# Interface mutations in an antibody Fv against a bacterial YdhG-like protein

A loop tryptophan, flanked by a lysine and a methionine, is the most distinctive residue of this site on a bacterial YdhG-like domain-containing protein. All structures and binding effects described here were computed, not measured.

Target sequence: MTAKRAPNSATASKNITKRIQELGDWRGETLAWVRQVIHDADPEIQEEWKWMGTPVWSHDGGVCTGESYKQVVKLTFFRGASLQDPRKLFNSSLEGNTRRAIDIRAGEKLNEAAFKKLIRAAVAANSAATRASTSGGRSGRRSPT

Starting Fv: VH: EVQLQQSGAELVRPGALVKLSCKASGFTIDRSAIHWVKQRPEQGLELIGWIFLEKGATIYDPKFQDKASITADTSSNTAYLQLSSLTSEDTAVYYCARQAFMFLDYWGQGTTLTVSS VL: DIKMTQSPSSMSASLGESVTITCKASRDIEKSVSWYQQKPWKSPKTLIYYGNYLDDGVPSRFSGSGSGQDYSLTISSLESDDTATYYCLQDRSALFTFGSGTKLELK

Backbone model:
Amino acid sequence: MTAKRAPNSATASKNITKRIQELGDWRGETLAWVRQVIHDADPEIQEEWKWMGTPVWSHDGGVCTGESYKQVVKLTFFRGASLQDPRKLFNSSLEGNTRRAIDIRAGEKLNEAAFKKLIRAAVAANSAATRASTSGGRSGRRSPT
Amino acid sequence: EVQLQQSGAELVRPGALVKLSCKASGFTIDRSAIHWVKQRPEQGLELIGWIFLEKGATIYDPKFQDKASITADTSSNTAYLQLSSLTSEDTAVYYCARQAFMFLDYWGQGTTLTVSS
Amino acid sequence: DIKMTQSPSSMSASLGESVTITCKASRDIEKSVSWYQQKPWKSPKTLIYYGNYLDDGVPSRFSGSGSGQDYSLTISSLESDDTATYYCLQDRSALFTFGSGTKLELK
Repeated sequence: MTAKRAPNSATASKNITKRIQELGDWRGETLAWVRQVIHDADPEIQEEWKWMGTPVWSHDGGVCTGESYKQVVKLTFFRGASLQDPRKLFNSSLEGNTRRAIDIRAGEKLNEAAFKKLIRAAVAANSAATRASTSGGRSGRRSPT
Repeated sequence: EVQLQQSGAELVRPGALVKLSCKASGFTIDRSAIHWVKQRPEQGLELIGWIFLEKGATIYDPKFQDKASITADTSSNTAYLQLSSLTSEDTAVYYCARQAFMFLDYWGQGTTLTVSS
Repeated sequence: DIKMTQSPSSMSASLGESVTITCKASRDIEKSVSWYQQKPWKSPKTLIYYGNYLDDGVPSRFSGSGSGQDYSLTISSLESDDTATYYCLQDRSALFTFGSGTKLELK
């Protein structure tokens, strides 16, 4: 039996909507577009609202964030370094071993098809990591009690 | 390379005021939240508060609200922690730390403050 | 305020063993937890963020798990370099709080 937790995602979604409205400029429009494309790519995506008011999209783990700064909207992908990015959407945080980011400035547009592919790849990477960790070869280690 | 260089050890009397500094290199200080953390001798870590200039936010743990003042200056790329009305309870190591993403990724080396009569 | 109850306060273990350190949050923190290692006279160092993501350069023998209010750090195959104090930190609220710490000693 699956007892449902209180829907933290419903509260997170309301907060994200409110942030988009409160921004009131190109950043709000950009974040609204990003949010819609993410949901179009993965209808099962979950929304989270982290400290400092940061939207997070997740499916089997973190997919990306949507941070709003004075001059950029920044999308940080948790597993970005392991993703194929042939259209070079990643343009920030390029030095890390795991994370990558997309900085979007006023007047810039992401290629929608490429961005959807990136979202789906991130979800697939999360799902692959989940399978590897749950099937980790042998039975779980013994814990002393 | 990211570094946080903190000011040197301080020995001060009760009731005094002290201002500790945390100079950033390898990044601009306004683009990250900078946290201040207190650790009394042989005790755990305690958040004092943080400043994030680009978001216009400064937050304090309520127990430090009347003790601490956190500021930062982009021209010197330095964050500051001011502590007032010092008592022996303020004797501690004070760390600054940068928040990247969702964790504290770089820490300063710590500044030892000793409050002694 | 979100309180983090960390246990145990100290432990001893042998090389090659596995140990688990726990933190319980006073409310659901949605994996908003990071784990830090502090060696004597040193600044803390990040191990884990967002519940179970290893920071760059952290050995895979460190792992994080948990959800809701209950989180753990597991260190498998202990090495002498793992002698340290370990802290959890919640970042679900703007007012971050640390767990009280777990001192790990190798016997």

Numbering is sequential along each chain. Binder residues carry the label VH or VL, and unlabelled residues belong to the target.

## 1. VH Phe52 to Val, VL Ser93 to Asp

The predicted interaction of this double mutant kept about the strength of the starting design. VH Phe52 had rested against Tyr69 and VL Ser93 had grazed Trp51, but neither replacement held a steady contact. The pose shifted, bringing VH Arg31 against Tyr69 and VL Tyr49 against Phe78, which may have offset the losses. Neither mutation was retained.

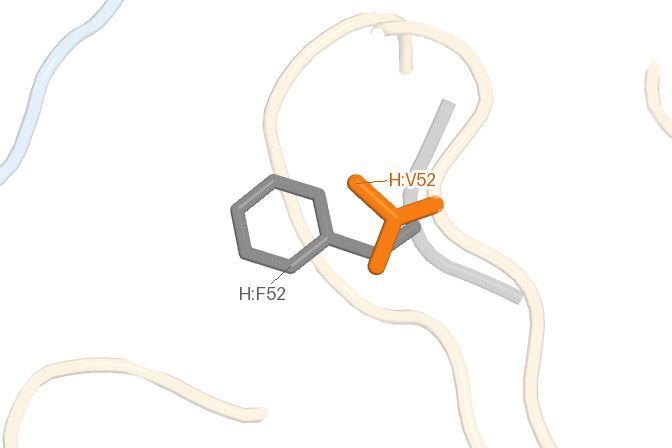
VH Phe52 to Val, with the old binder laid onto the new pose, the old side chain gray and the new orange; target residues, blue elsewhere, are too distant to appear. In every panel, a dashed line is a polar contact in that particular model; the text counts only contacts that most of the models share.

## 2. VL Tyr50 to Phe

One would expect this candidate to bind far more weakly than the starting design. VL Tyr50 had hydrogen-bonded to Glu48 while lying against Lys50, Gly62 and Phe78. The mutant could not be placed reliably and was dropped. Phenylalanine lacks only the hydroxyl, suggesting that the bond to Glu48 mattered.

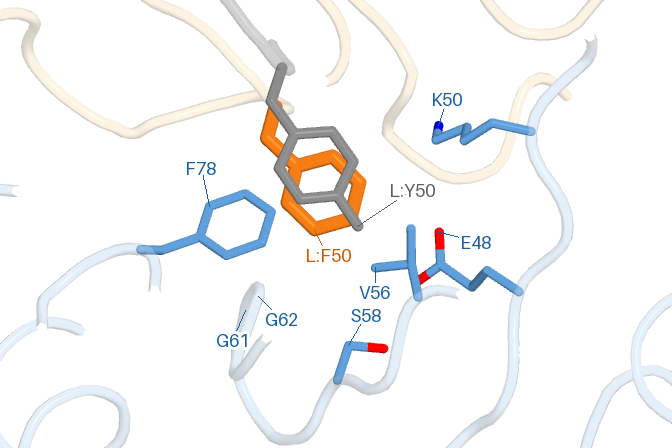
VL Tyr50 to Phe, with target residues including Glu48, Lys50, Gly62 and Phe78.

## 3. VH Gln99 to Phe, VL Ala94 to Leu

These mutations left the Fv a stronger predicted binder. VH Phe99 packed against Trp51, as the glutamine had, and VL Leu94 made a backbone hydrogen bond to Trp51, which the alanine had only brushed. VH His35 also met Trp51, and VL Tyr49 reached Phe78. More hydrophobic surroundings plausibly suited the indole ring, although neither mutation was tested alone. Both were carried forward.

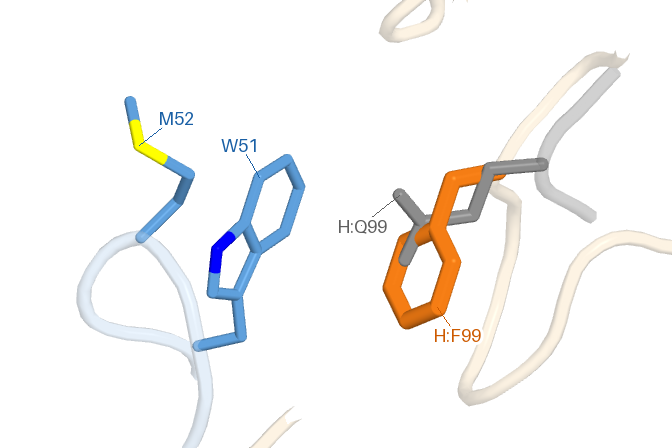
VH Gln99 to Phe, beside target Trp51 and Met52.

## 4. VH Ala33 to Gln, VL Leu94 to Tyr

Put simply, this pair was predicted to make the Fv stick far less tightly than the best design so far. VH Ala33 had sat against Trp51, and the VL Leu94 backbone had bonded to it. No dependable pose emerged, perhaps because one or both larger side chains crowded the tryptophan. The pair was discarded.

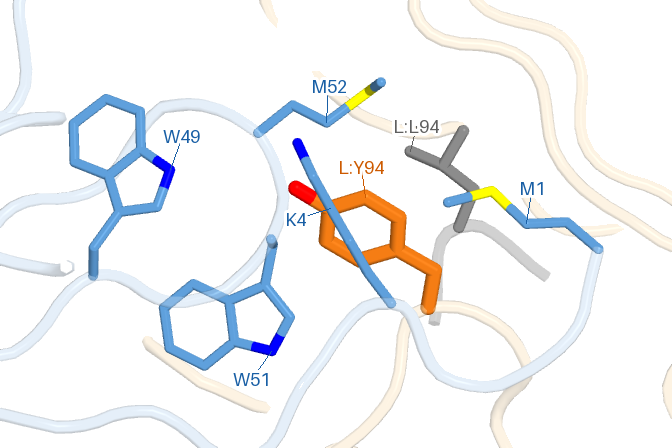
VL Leu94 to Tyr, with target residues including Trp49, Trp51 and Met52.

## 5. VH Glu54 to Ile, VH Phe101 to Tyr

This candidate's modelled interaction lost much strength against the best design so far. VH Glu54 had contacted Tyr69 and Lys70, hydrogen-bonding to the latter's backbone, while VH Phe101 had nestled among Thr65, Thr76, Phe78 and Arg99. The mutant's placement was uncertain, and it was set aside. Losing the hydrogen bond or burying a new hydroxyl could have been responsible.

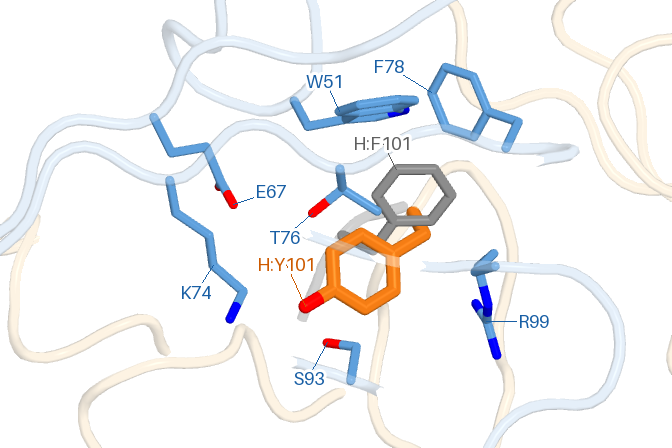
VH Phe101 to Tyr, with target residues including Thr76, Phe78 and Arg99.

## 6. VH Phe103 to Tyr, VL Ser32 to Asp

This variant would be expected to bind more tightly than the best design so far. VH Tyr103 preserved the ring's packing against Arg99 and added a hydrogen bond to it. VL Asp32 replaced the serine's hydrogen bond to Lys50 with packing and a salt bridge. Each gave a basic residue a suitable polar partner, so either or both may have contributed. Both were kept.

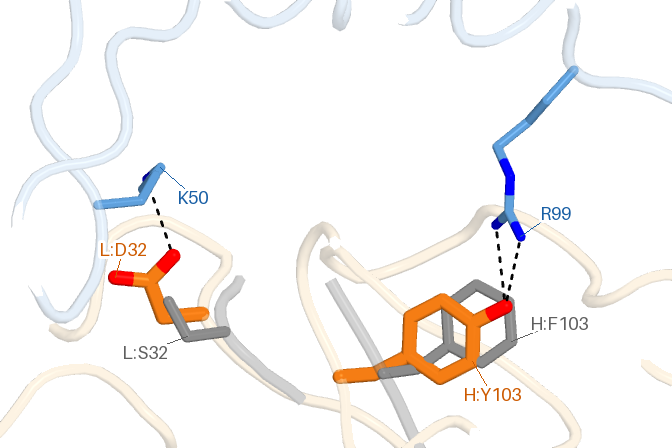
VH Phe103 to Tyr and VL Ser32 to Asp, with target Lys50 and Arg99.

## 7. VH Ala57 to Ser, VH Tyr103 to Phe

These mutations left the Fv a weaker predicted binder than the best design so far. VH position 57 only skimmed Met52 with either side chain, whereas VH Phe103 stayed against Arg99 without the hydrogen bond. The missing hydroxyl was the likelier cause, though the serine could not be excluded. Neither was adopted.

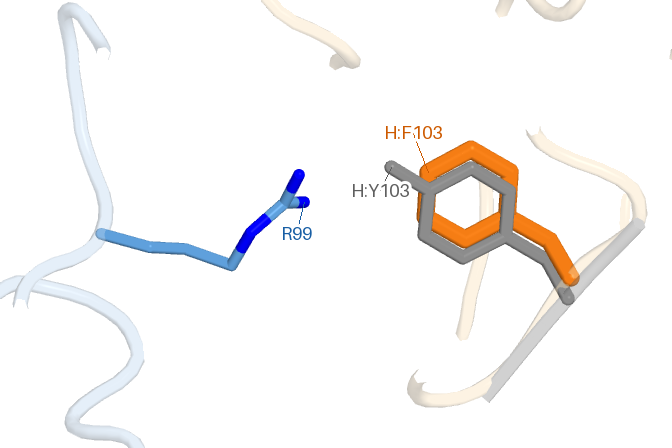
VH Tyr103 to Phe, beside target Arg99.

## 8. VH Glu54 to Tyr, VL Asp91 to Glu

In plain terms, this pair made the modelled Fv stick far less tightly than the best design so far. VH Tyr54 lay against Tyr69 and Lys70 but lacked the glutamate's bond to the Lys70 backbone. VL position 91 remained at the fringe of Trp51, and VL Tyr49 lost contact with Phe78. The new packing may not have repaid these losses, and the pair was rejected.

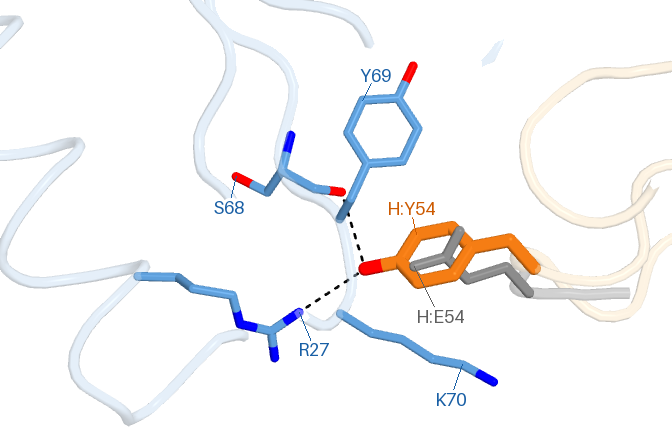
VH Glu54 to Tyr, with target Arg27, Ser68, Tyr69 and Lys70.

## 9. VH Arg31 to Val, VL Asp56 to Tyr

The computed interaction of this candidate lost strength against the best design so far. VH Val31 scarcely reached Tyr69, where the arginine had packed. VL Tyr56 still touched Asn97 but gave up the aspartate's hydrogen bonds to Asn97 and Thr98. Either loss could explain the decline, and neither mutation was kept.

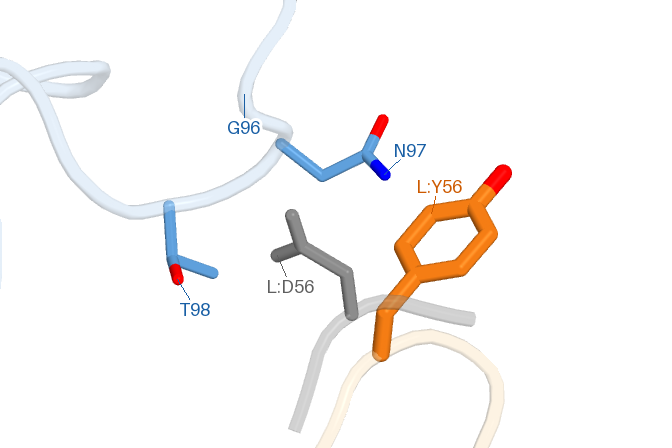
VL Asp56 to Tyr, with target Gly96, Asn97 and Thr98.

## 10. VH Tyr103 to Asp, VL Phe96 to Tyr

One would expect far weaker binding from this pair than from the best design so far. VH Tyr103 had packed against and bonded to Arg99, and VL Phe96 had adjoined Trp51. The mutant had no reliable pose and was dropped. Aspartate could in principle pair with arginine, but removing the ring, or adding a hydroxyl near Trp51, may have cost more.

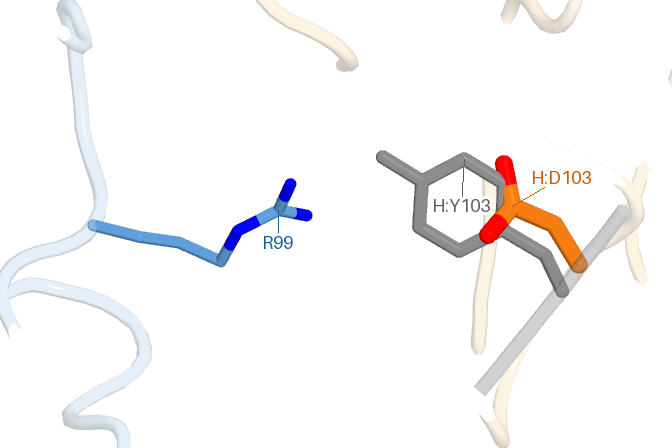
VH Tyr103 to Asp, laid onto the earlier design's pose beside target Arg99.

## 11. VH Glu54 to Ile, VH Tyr103 to Glu

These mutations left the Fv a far weaker predicted binder than the best design so far. They removed the carboxylate bonded to the Lys70 backbone and the phenol engaging Arg99. No trustworthy pose resulted, and the two effects could not be separated. The candidate was discarded.

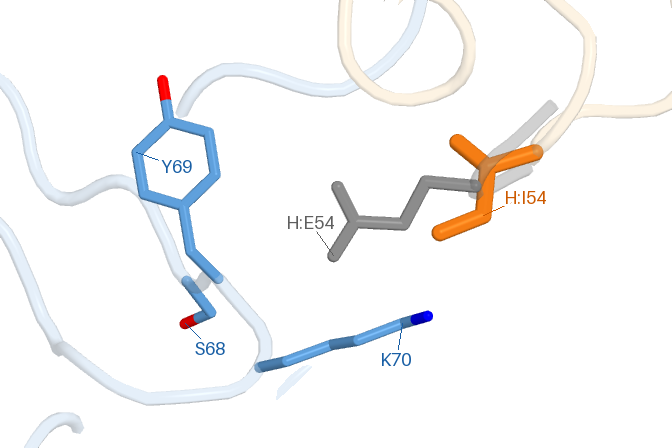
VH Glu54 to Ile, with target Ser68, Tyr69 and Lys70.

## 12. VL Ser93 to Asn

Put simply, this mutation was predicted to make the Fv stick less tightly than the best design so far. Both residues bonded to Trp51 through their backbone, so the local contacts did not explain the result. Elsewhere, VL Glu30 lost a backbone hydrogen bond to Lys50, while VL Tyr53 met Arg79. The serine stayed.

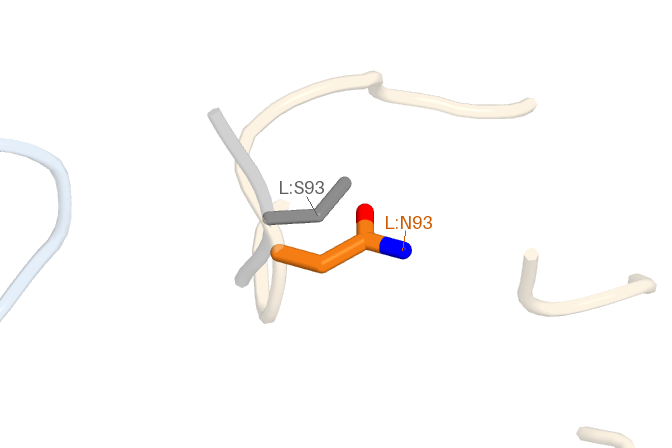
VL Ser93 to Asn, with no target residue near enough to be drawn.

## 13. VL Phe96 to Trp

This variant's predicted interaction lost a great deal of strength against the best design so far. The new ring still lay against Trp51, and VL Asp91 gained packing there, so the contacts offered no clear explanation. Together with candidate 10, this suggested little tolerance for a larger or more polar ring. The phenylalanine was retained.

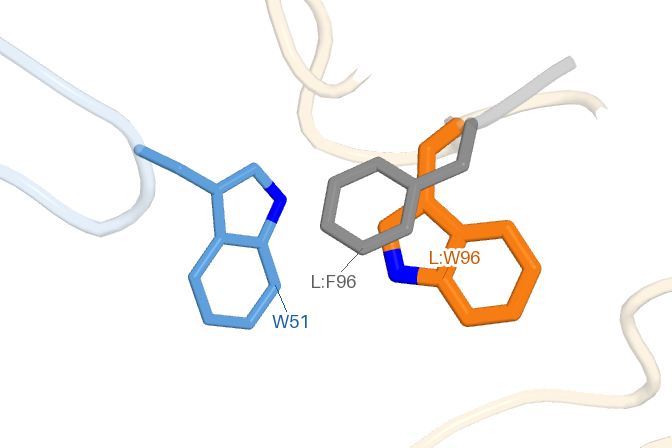
VL Phe96 to Trp, beside target Trp51.

## 14. VH Arg31 to Asp

One would expect this candidate to bind far more tightly than the best design so far. The arginine had packed against Tyr69; the aspartate also reached Lys70 and hydrogen-bonded to its backbone. The pose shifted, bringing VH Asp30 against Lys70, VH Glu54 into a salt bridge with Arg19, and VH Lys55 into a bond with the Met52 backbone. VL Glu30 lost its backbone bond to Lys50. Reversing the charge probably eased the approach to this basic patch, and the mutation was kept.

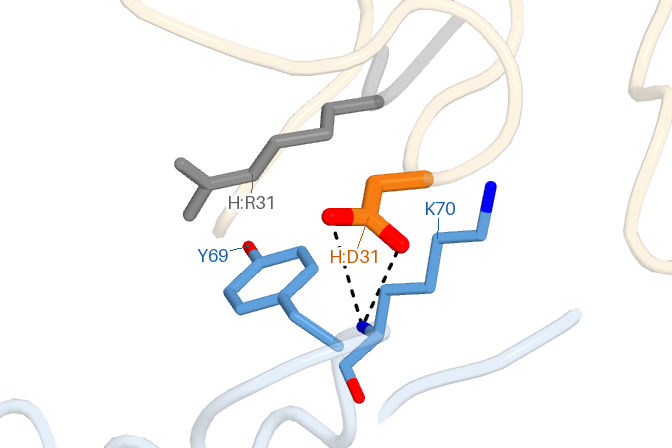
VH Arg31 to Asp, with target Tyr69 and Lys70.

## The resulting design and what the target favored

Candidate 14 was the best overall, with far stronger predicted binding than the start. It combined VH Arg31 to Asp, VH Gln99 to Phe, VH Phe103 to Tyr, VL Ser32 to Asp and VL Ala94 to Leu.

Final Fv: VH: EVQLQQSGAELVRPGALVKLSCKASGFTIDDSAIHWVKQRPEQGLELIGWIFLEKGATIYDPKFQDKASITADTSSNTAYLQLSSLTSEDTAVYYCARFAFMYLDYWGQGTTLTVSS VL: DIKMTQSPSSMSASLGESVTITCKASRDIEKDVSWYQQKPWKSPKTLIYYGNYLDDGVPSRFSGSGSGQDYSLTISSLESDDTATYYCLQDRSLLFTFGSGTKLELK

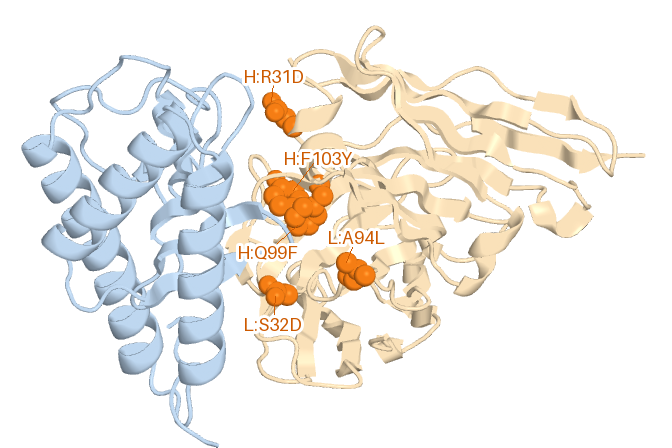
The final complex, with the target pale blue, the binder pale orange and side chains differing from the start as orange spheres.

The predictions favored a largely hydrophobic enclosure for Trp51, formed by VH Ala33, VH His35, VH Trp50, VH Phe99 and VL Phe96, with backbone bonds from VL Ser93 and VL Leu94. VH Phe101 and VH Met102 covered Phe78. Tyrosine was favored where its hydroxyl found a partner: VL Tyr50 with Glu48, and probably VH Tyr103 with Arg99.

They also favored acids facing the target's basic residues: VH Asp30 and VH Asp31 at Lys70, VH Glu54 at Arg19, VL Asp32 and VL Asp91 at Lys50, and VL Asp55 and VL Asp56 at Arg99.

The predictions disfavored removing the VL Tyr50 hydroxyl and enlarging VL Phe96 or VL Ser93. Paired mutations argued, less conclusively, against replacing VH Glu54 or VL Asp56 with uncharged residues, or exchanging the VH Tyr103 ring for an acid, even beside an arginine.